Interviewer: The target is the taurine transport system substrate-binding protein from Corynebacterium: MNARSLTAALLASAGVLLTGCVGTPASEYEQRTNAECPVEPTEAAGEVRLGYQVILGTELYVRDRGLAEACMPNADLRWIRFPTGQDVVQGLASDSIDLGFLGSTPSAKALSEPLSLDVVIPRVSAVIGDTEALVAKDDSVDTITDLRGGRIAVPYSSTAHYSLLNALRSAGMDPTQDVELVNLSPDALPAAWQSDEIDAAYVWDPVRAFLAESGHIVLTSTDVAEAGAPTYNFTLAARGWVEENTELVQTWLDLQDWAAQVRRDDPEEFAQGNANEAQLSVEETLYQLDGLHIVGGAEQLEQLRGVPEALERTSAFLAGEREVAAPLSSEDAYDAVFFMEGR

The starting minibinder is: MELTEEEFIQLGLQLYLNDPGTMAAAMDIADEAAESDDVEEFKDYSDSHLLSALALLSLKAKKSDEEEAEKYEEAMEVIIELLEERGIEFR

Predicted structure:
Amino acid sequence: MNARSLTAALLASAGVLLTGCVGTPASEYEQRTNAECPVEPTEAAGEVRLGYQVILGTELYVRDRGLAEACMPNADLRWIRFPTGQDVVQGLASDSIDLGFLGSTPSAKALSEPLSLDVVIPRVSAVIGDTEALVAKDDSVDTITDLRGGRIAVPYSSTAHYSLLNALRSAGMDPTQDVELVNLSPDALPAAWQSDEIDAAYVWDPVRAFLAESGHIVLTSTDVAEAGAPTYNFTLAARGWVEENTELVQTWLDLQDWAAQVRRDDPEEFAQGNANEAQLSVEETLYQLDGLHIVGGAEQLEQLRGVPEALERTSAFLAGEREVAAPLSSEDAYDAVFFMEGR
Amino acid sequence: MELTEEEFIQLGLQLYLNDPGTMAAAMDIADEAAESDDVEEFKDYSDSHLLSALALLSLKAKKSDEEEAEKYEEAMEVIIELLEERGIEFR
């Protein structure tokens, strides 16, 4: 019974992604299945295993509207949800996915010793701002130093983790001595918060906003960026897969750039697609989207040129925190960026 | 418990990414196993450390040319033998 039920649940999980018919409004389902590709579609075939997170942006919009399937009608597309960027890295490492979107911190860890995965960054999706923040429960916590001796939850190996470590160090605190770090994924944070197991959390939207309903913001990743430690969201892909599937990659990048333009031209439409995926209202989604800078197509080349320095800075900090074995060399950081021909 | 390559890479990386001490131990084991085929040298490491080292060695082998990959694969056999003695099976 249980073994057969688990097997059926796993197979039905592939088909249960289709139980979106139960939880998905009929109009949304019909739009998704009838989508038209808004860019030049490709006839290229191949398997495309997409690792994603519930993080507001162009990727969720494209997923919700079924646009990748419309633009790549001959590809075998599969969307695989991960709770953190660390899990996306595990998916790339084990060859369970071909590409994913994740933060700059797990990307730097993936590229750095000892992991040294053979992956590339073809796109900067966003610059992280107020959407990611340190939230504290007790009104008496005004600054991060007020959390000394406290329990701070954070998804390990995330941009939130990197920002938290930077903020602690900047405040003259030792992350290993002055606080108790608790590794919790965003999915686990609401329960731990409500059961009073943690005093604060560093996390991104939509979970950040949920925690802030009963807590308050102590500092944000905007504050950390202004202090010299900006964080980003990237696309990260297996190098071999990218090199073998350049037409699919080109179409994916074109579609993401188009979706970034929708964010500017029709923000309510963009927010609706994200709201469906994040289970938020459009108004909540519009507010949270203001907490990050979605990088448009015209901006991509400039942002990509900055990625090697961002990787070097990030990996150097992580090496000092013993989160990676050594900083990325300038050569390896440069070689990690993929410049698509004609972009 | 019986693990495929995909499964032990995922498990070993999960263990590695959640604990800096596991990272350091896994790197040490991986380097030592590349230099020694004596299973007794590694018997005092935890299952977590050995699984993390196995994942690292597998990733190194995948990135290497055929001759260097064989070195890492031989090191993996040392770790696998020890883990099998502890009741962990591999495919």
């Amino acid at each position: 019974m249980n073994a057969r039920s688990l097997t059926a649940a796993l197979l039905a999980s592939a088909g249960v992604l289709l139980t979106g018919c139960v939880g998905t409004p009929a109009s949304e389902y019909e739009q998704r299945t009838n989508a038209e590709c808004p860019v030049e579609p490709t006839e290229a075939a191949g398997e495309v295993r997409l690792g994603y997170q519930v993080i507001l942006g162009t990727e969720l919009y494209v997923r919700d509207r079924g646009l990748a399937e419309a633009c790549m009608p001959n590809a075998d597309l599969r969307w695989i949800r991960f709770p953190t960027g660390q899990d996306v890295v595990q998916g790339l490492a084990s060859d369970s996915i071909d590409l994913g979107f994740l933060g700059s911190t797990p990307s730097a860890k993936a590229l750095s010793e000892p992991l040294s995965l053979d992956v590339v960054i073809p796109r900067v999706s966003a610059v992280i701002g107020d959407t990611e923040a340190l939230v504290a429960k007790d009104d008496s916590v005004d600054t991060i130093t007020d959390l000394r001796g406290g329990r701070i939850a954070v998804p390990y190996s995330s941009t939130a983790h990197y920002s938290l470590l930077n903020a602690l160090r900047s405040a003259g605190m030792d992350p290993t001595q002055d606080v108790e770090l608790v590794n919790l994924s965003p999915d686990a944070l609401p329960a731990a918060w409500q059961s009073d197991e943690i005093d604060a959390a560093y996390v991104w939207d939509p979970v950040r906003a949920f925690l802030a309903e009963s807590g308050h913001i102590v500092l944000t990743s905007t504050d950390v960026a202004e202090a010299g430690a900006p964080t980003y969201n990237f696309t990260l892909a297996a190098r071999g897969w990218v090199e073998e599937n350049t037409e699919l990659v080109q179409t994916w990048l074109d579609l993401q750039d188009w979706a970034a333009q929708v964010r500017r031209d029709d923000p309510e439409e963009f927010a609706q697609g994200n709201a469906n995926e994040a289970q938020l209202s459009v108004e909540e989604t519009l507010y949270q989207l203001d907490g990050l800078h979605i990088v448009g197509g015209a901006e991509q080349l400039e942002q990509l040129r900055g990625v090697p320095e961002a990787l070097e800075r990030t990996s150097a900090f992580l090496a000092g925190e013993r989160e990676v074995a050594a900083p990325l060399s300038s050569e390896d950081a440069y070689d990690a960026v993929f410049f698509m021909e004609g972009r | 418990m019986e693990l495929t390559e995909e499964e032990f890479i995922q498990l070993g990386l999960q263990l590695y990414l959640n604990d800096p001490g596991t990272m350091a131990a896994a790197m040490d084991i991986a380097d030592e196993a590349a230099e020694s085929d004596d299973v007794e040298e590694f018997k005092d490491y935890s299952d977590s450390h050995l699984l993390s080292a196995l994942a690292l060695l597998s990733l190194k082998a995948k990135k290497s040319d055929e001759e260097e990959a064989e070195k890492y694969e031989e090191a993996m056999e040392v770790i696998i033998e020890l883990l099998e003695e502890r009741g962990i099976e591999f495919r």

Designer: All structures and binding effects discussed here are computed predictions, not measurements.

Interviewer: Would a mutant with tyrosine in place of the binder's Leu59 improve on the starting design?

Designer: No, it is a predicted setback. Leu59, in helix 4, rests against the target's Ala93 and Leu117, while tyrosine only grazes the target's Pro114. Helix 1 gains some contacts but loses hydrogen bonds to the target's Ser96 and Asn183. The ring may be too bulky here.

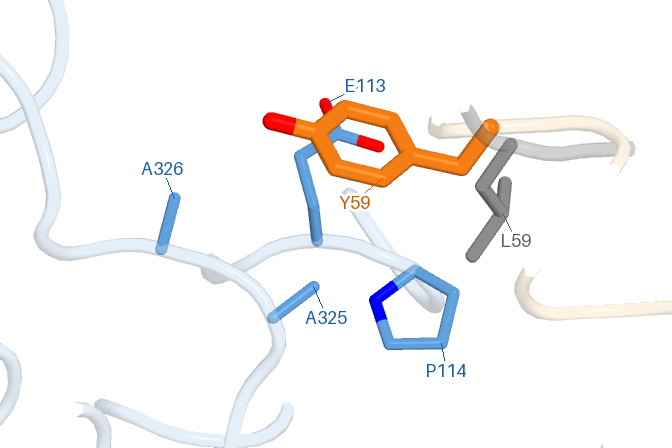
Tyrosine in place of Leu59 near the target's Pro114 and Ala325, with the old binder laid onto the new pose, the old side chain gray, the new one orange and target residues blue. Only one of the repeated predictions is pictured each time, with dashes for its possible hydrogen bonds; the text follows the consensus of the predictions, so the two can differ.

Interviewer: Does glutamate in place of Tyr16 make the binder stickier?

Designer: No, it is predicted to be far less sticky. Tyr16, in helix 1, covers the target's Pro114 and Leu115, and a charge probably suits that nonpolar patch poorly. The mutant cannot be placed reliably on the target, so its contacts are unknown.

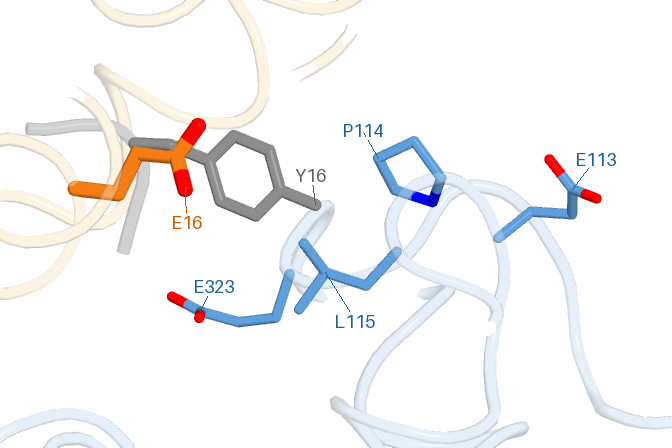
Glutamate in place of Tyr16, with the target's Pro114, Leu115 and Glu323.

Interviewer: Is isoleucine in place of Lys63 likely to gain or lose affinity?

Designer: It is expected to lose affinity. Lys63, in helix 4, lies against the target's Ser116 and hydrogen-bonds to its backbone. Isoleucine's side chain cannot make that bond and hardly reaches the serine. The binder's Met23 also loses the target's Pro114.

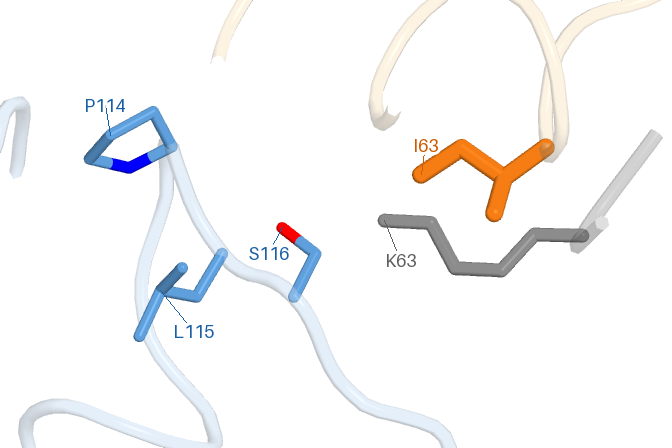
Isoleucine in place of Lys63, beside the target's Leu115 and Ser116.

Interviewer: In the model, does proline in place of Lys63 tighten or loosen the complex?

Designer: It loosens the modelled complex. The hydrogen bond to the target's Ser116 goes again, and proline keeps no lasting contact. It may also disturb the helix.

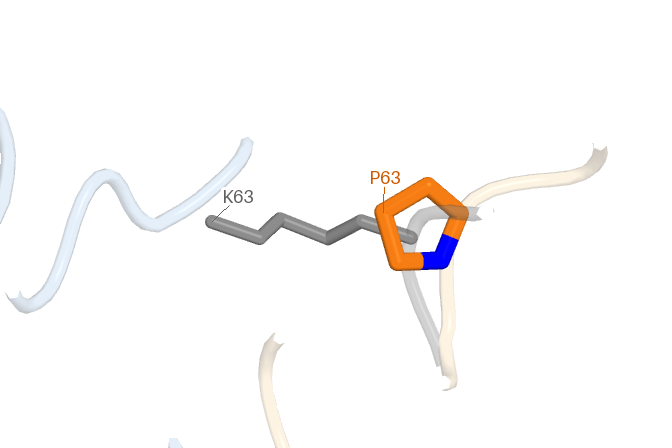
Proline in place of Lys63, with the old binder laid onto the new pose and no target residue close enough to draw.

Interviewer: Would isoleucine in place of Asn18 give us a better binder?

Designer: No, the prediction is a setback. Asn18, in helix 1, hydrogen-bonds to the target's Asn183. Isoleucine only brushes that residue and the target's Tyr156, so a polar group seems useful here. The starting design remains the incumbent.

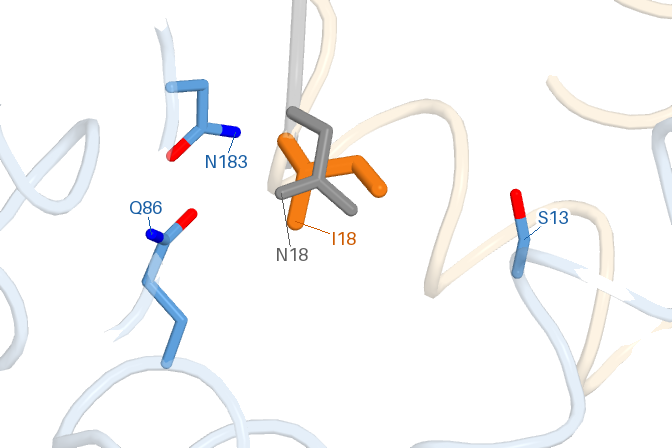
Isoleucine in place of Asn18, near the target's Gln86 and Asn183.

Interviewer: Is the binder stickier with alanine in place of Met27?

Designer: No, less sticky in the prediction. From helix 2, methionine spans the target's Pro114 and Ala325, whereas alanine keeps only Pro114. The binder's Leu59 also loses the target's Leu117. Methionine's reach probably helps seat this side of the interface.

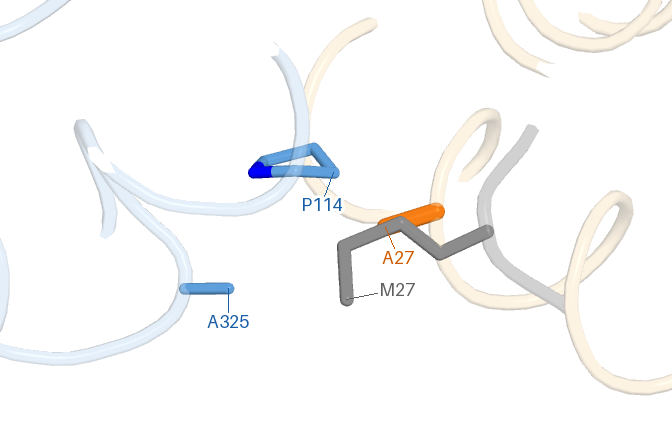
Alanine in place of Met27, with the target's Pro114 and Ala325.

Interviewer: How is affinity likely to respond to phenylalanine in place of Leu17?

Designer: A large gain is predicted. Leu17, in helix 1, touches the target's Gln86 and Gln90. Phenylalanine keeps Gln86 and extends to the target's Val89, Lys109, Leu115 and Ser157, with its own backbone hydrogen-bonding to Ser157. The broad ring apparently fills space that leucine leaves open. This mutant becomes the incumbent.

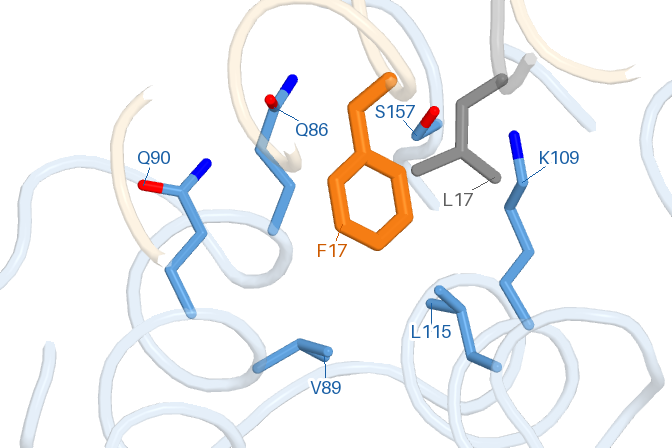
Phenylalanine in place of Leu17, among the target's Gln86, Val89, Lys109, Leu115 and Ser157.

Interviewer: Take isoleucine in place of Glu2, lysine in place of Gln14, leucine in place of Phe17 and threonine in place of Glu89. Do they tighten or loosen the complex?

Designer: They loosen the modelled complex greatly. Binder positions 2 and 89, both in loops, have no stable contact before or after. Lys14, in helix 1, settles against the target's Gln90. Leu17 keeps the target's Gln86 and the hydrogen bond to Ser157, but gives up Val89, Lys109 and Leu115. Losing the ring is the likeliest cause, given the previous mutant, though the other substitutions may contribute.

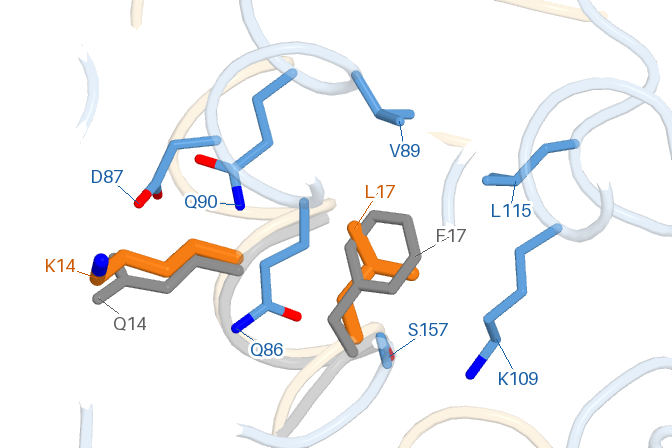
Leucine in place of Phe17 and lysine in place of Gln14, with the target's Gln86, Gln90, Lys109 and Leu115.

Interviewer: Would swapping the incumbent for a mutant with lysine in place of Glu6 be an improvement?

Designer: Yes, a predicted improvement, and it becomes the incumbent. Glu6, in helix 1, touches the target's Ser94 and hydrogen-bonds to Ser96. Lysine keeps Ser94, lies against the target's Asp95 and bonds to its backbone instead. That fit beside an acidic residue may outweigh the like charge of the target's nearby Arg49.

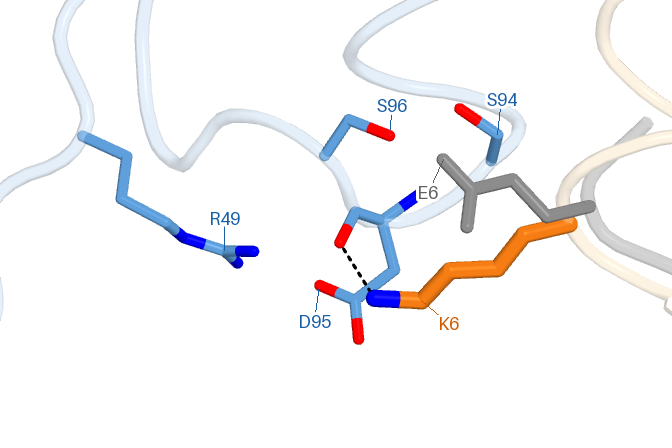
Lysine in place of Glu6, with the target's Arg49, Ser94, Asp95 and Ser96.

Interviewer: Does aspartate in place of Glu7 add any stickiness?

Designer: No, it is predicted to be about equally sticky. Glu7, in helix 1, only skims the target's Leu18, and the shorter aspartate makes no regular contact, so little seems at stake. The incumbent stays.

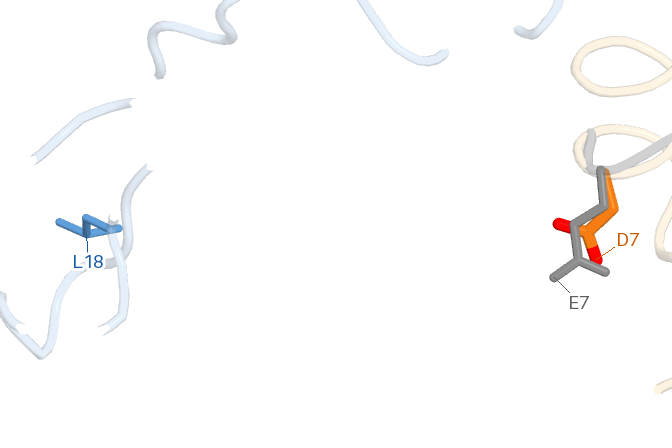
Aspartate in place of Glu7, with the target's Leu18.

Interviewer: Consider valine in place of Leu13, leucine in place of Tyr16, glutamine in place of Lys63 and methionine in place of Leu82. Is affinity likely to rise or fall?

Designer: It is predicted to rise, and this mutant takes over as the incumbent. In helix 1, Val13 keeps the target's Gln90 and Leu16 keeps its Pro114, and both add its Leu115. Gln63 gives up the hydrogen bond to the target's Ser116, so that bond is not essential. Position 82, in helix 5, stays out of contact, and Phe17 loses the target's Gln86 and Val89. Better nonpolar coverage of Leu115 may explain the gain, but no substitution can be credited alone.

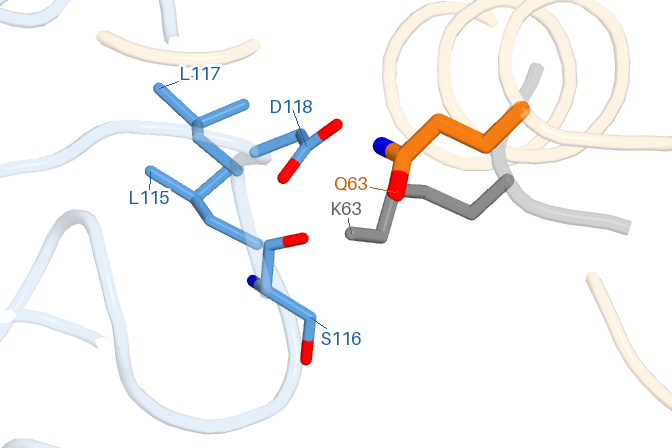
Glutamine in place of Lys63, beside the target's Leu115, Ser116, Leu117 and Asp118.

Interviewer: What does the model make of methionine in place of Val13, leucine in place of Phe17, valine in place of Leu51 and tyrosine in place of Leu56?

Designer: The modelled complex is much looser. Met13 keeps valine's partners, and Leu17 still reaches the target's Lys109 and Leu115. In helix 4, Tyr56 keeps the target's Pro114, and position 51 stays out of contact. However, the binder shifts, and its Lys6 loses the target's Ser94 and Asp95 while new hydrogen bonds form elsewhere. Removing the ring is again a suspect, but the contacts do not single out a cause.

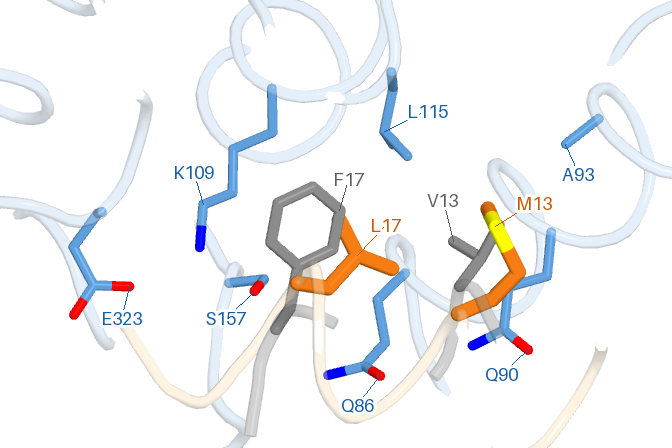
Leucine in place of Phe17 and methionine in place of Val13, with the target's Gln90, Lys109, Leu115 and Ser157.

Interviewer: Would valine in place of Met23 improve on the incumbent?

Designer: No, it is predicted to be a lateral change, and it is not kept. Met23, in helix 2, meets the target's Pro114, Glu323 and Val324. Valine loses Glu323, while the binder's Phe17 picks up the target's Gln86, Val89 and Pro106. These changes may offset each other.

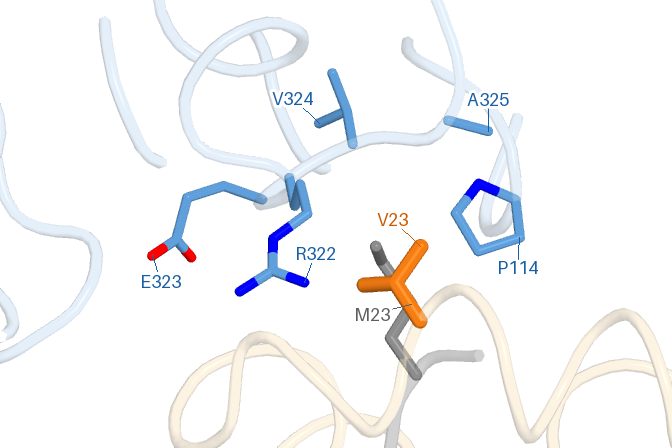
Valine in place of Met23, with the target's Pro114, Glu323 and Val324.

Interviewer: Does arginine in place of Lys62 make the binder stickier?

Designer: No, predicted stickiness is about the same, so the incumbent stands. Lys62, in helix 4, has no persistent contact, whereas arginine hydrogen-bonds to the backbone of the target's Ala93. Meanwhile, the binder's Gln14 loses its backbone bond to the target's Gln86, perhaps cancelling the benefit.

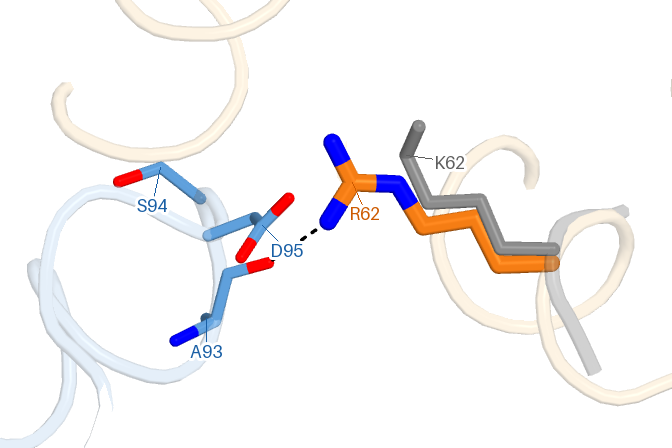
Arginine in place of Lys62, near the target's Ala93, Ser94 and Asp95.

Interviewer: Which design comes out best overall?

Designer: The one carrying Lys6, Val13, Leu16, Phe17, Gln63 and Met82. It is predicted to bind far better than the start, with a confidently modelled interface. Its sequence is: MELTEKEFIQLGVQLLFNDPGTMAAAMDIADEAAESDDVEEFKDYSDSHLLSALALLSLKAKQSDEEEAEKYEEAMEVIIEMLEERGIEFR

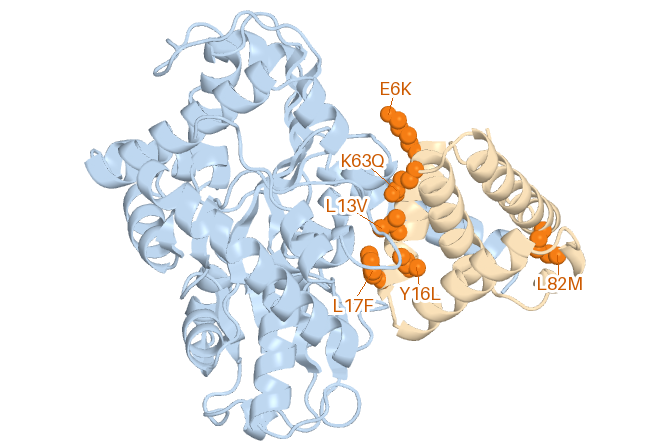
The whole final complex, with the target pale blue, the binder pale orange and side chains that differ from the start as orange spheres.

Interviewer: What does this target want from a binder?

Designer: The predictions favor nonpolar coverage of the target's Pro114 and Leu115, supplied by the binder's Val13, Leu16, Met23, Met27 and Leu56. They most clearly favor phenylalanine at binder position 17, against the target's Lys109 and Leu115. Position 27 seems to need length, while 23 tolerates valine.

Around the target's Ala93 to Ser96, they favor the binder's Ile9 and Leu59 for packing, and Lys6 and Gln10 for hydrogen bonds. Polar side chains also look preferable at binder positions 18 and 63. The predictions argue against glutamate at 16, a return to leucine at 17, isoleucine at 18, alanine at 27, tyrosine at 59, and isoleucine or proline at 63.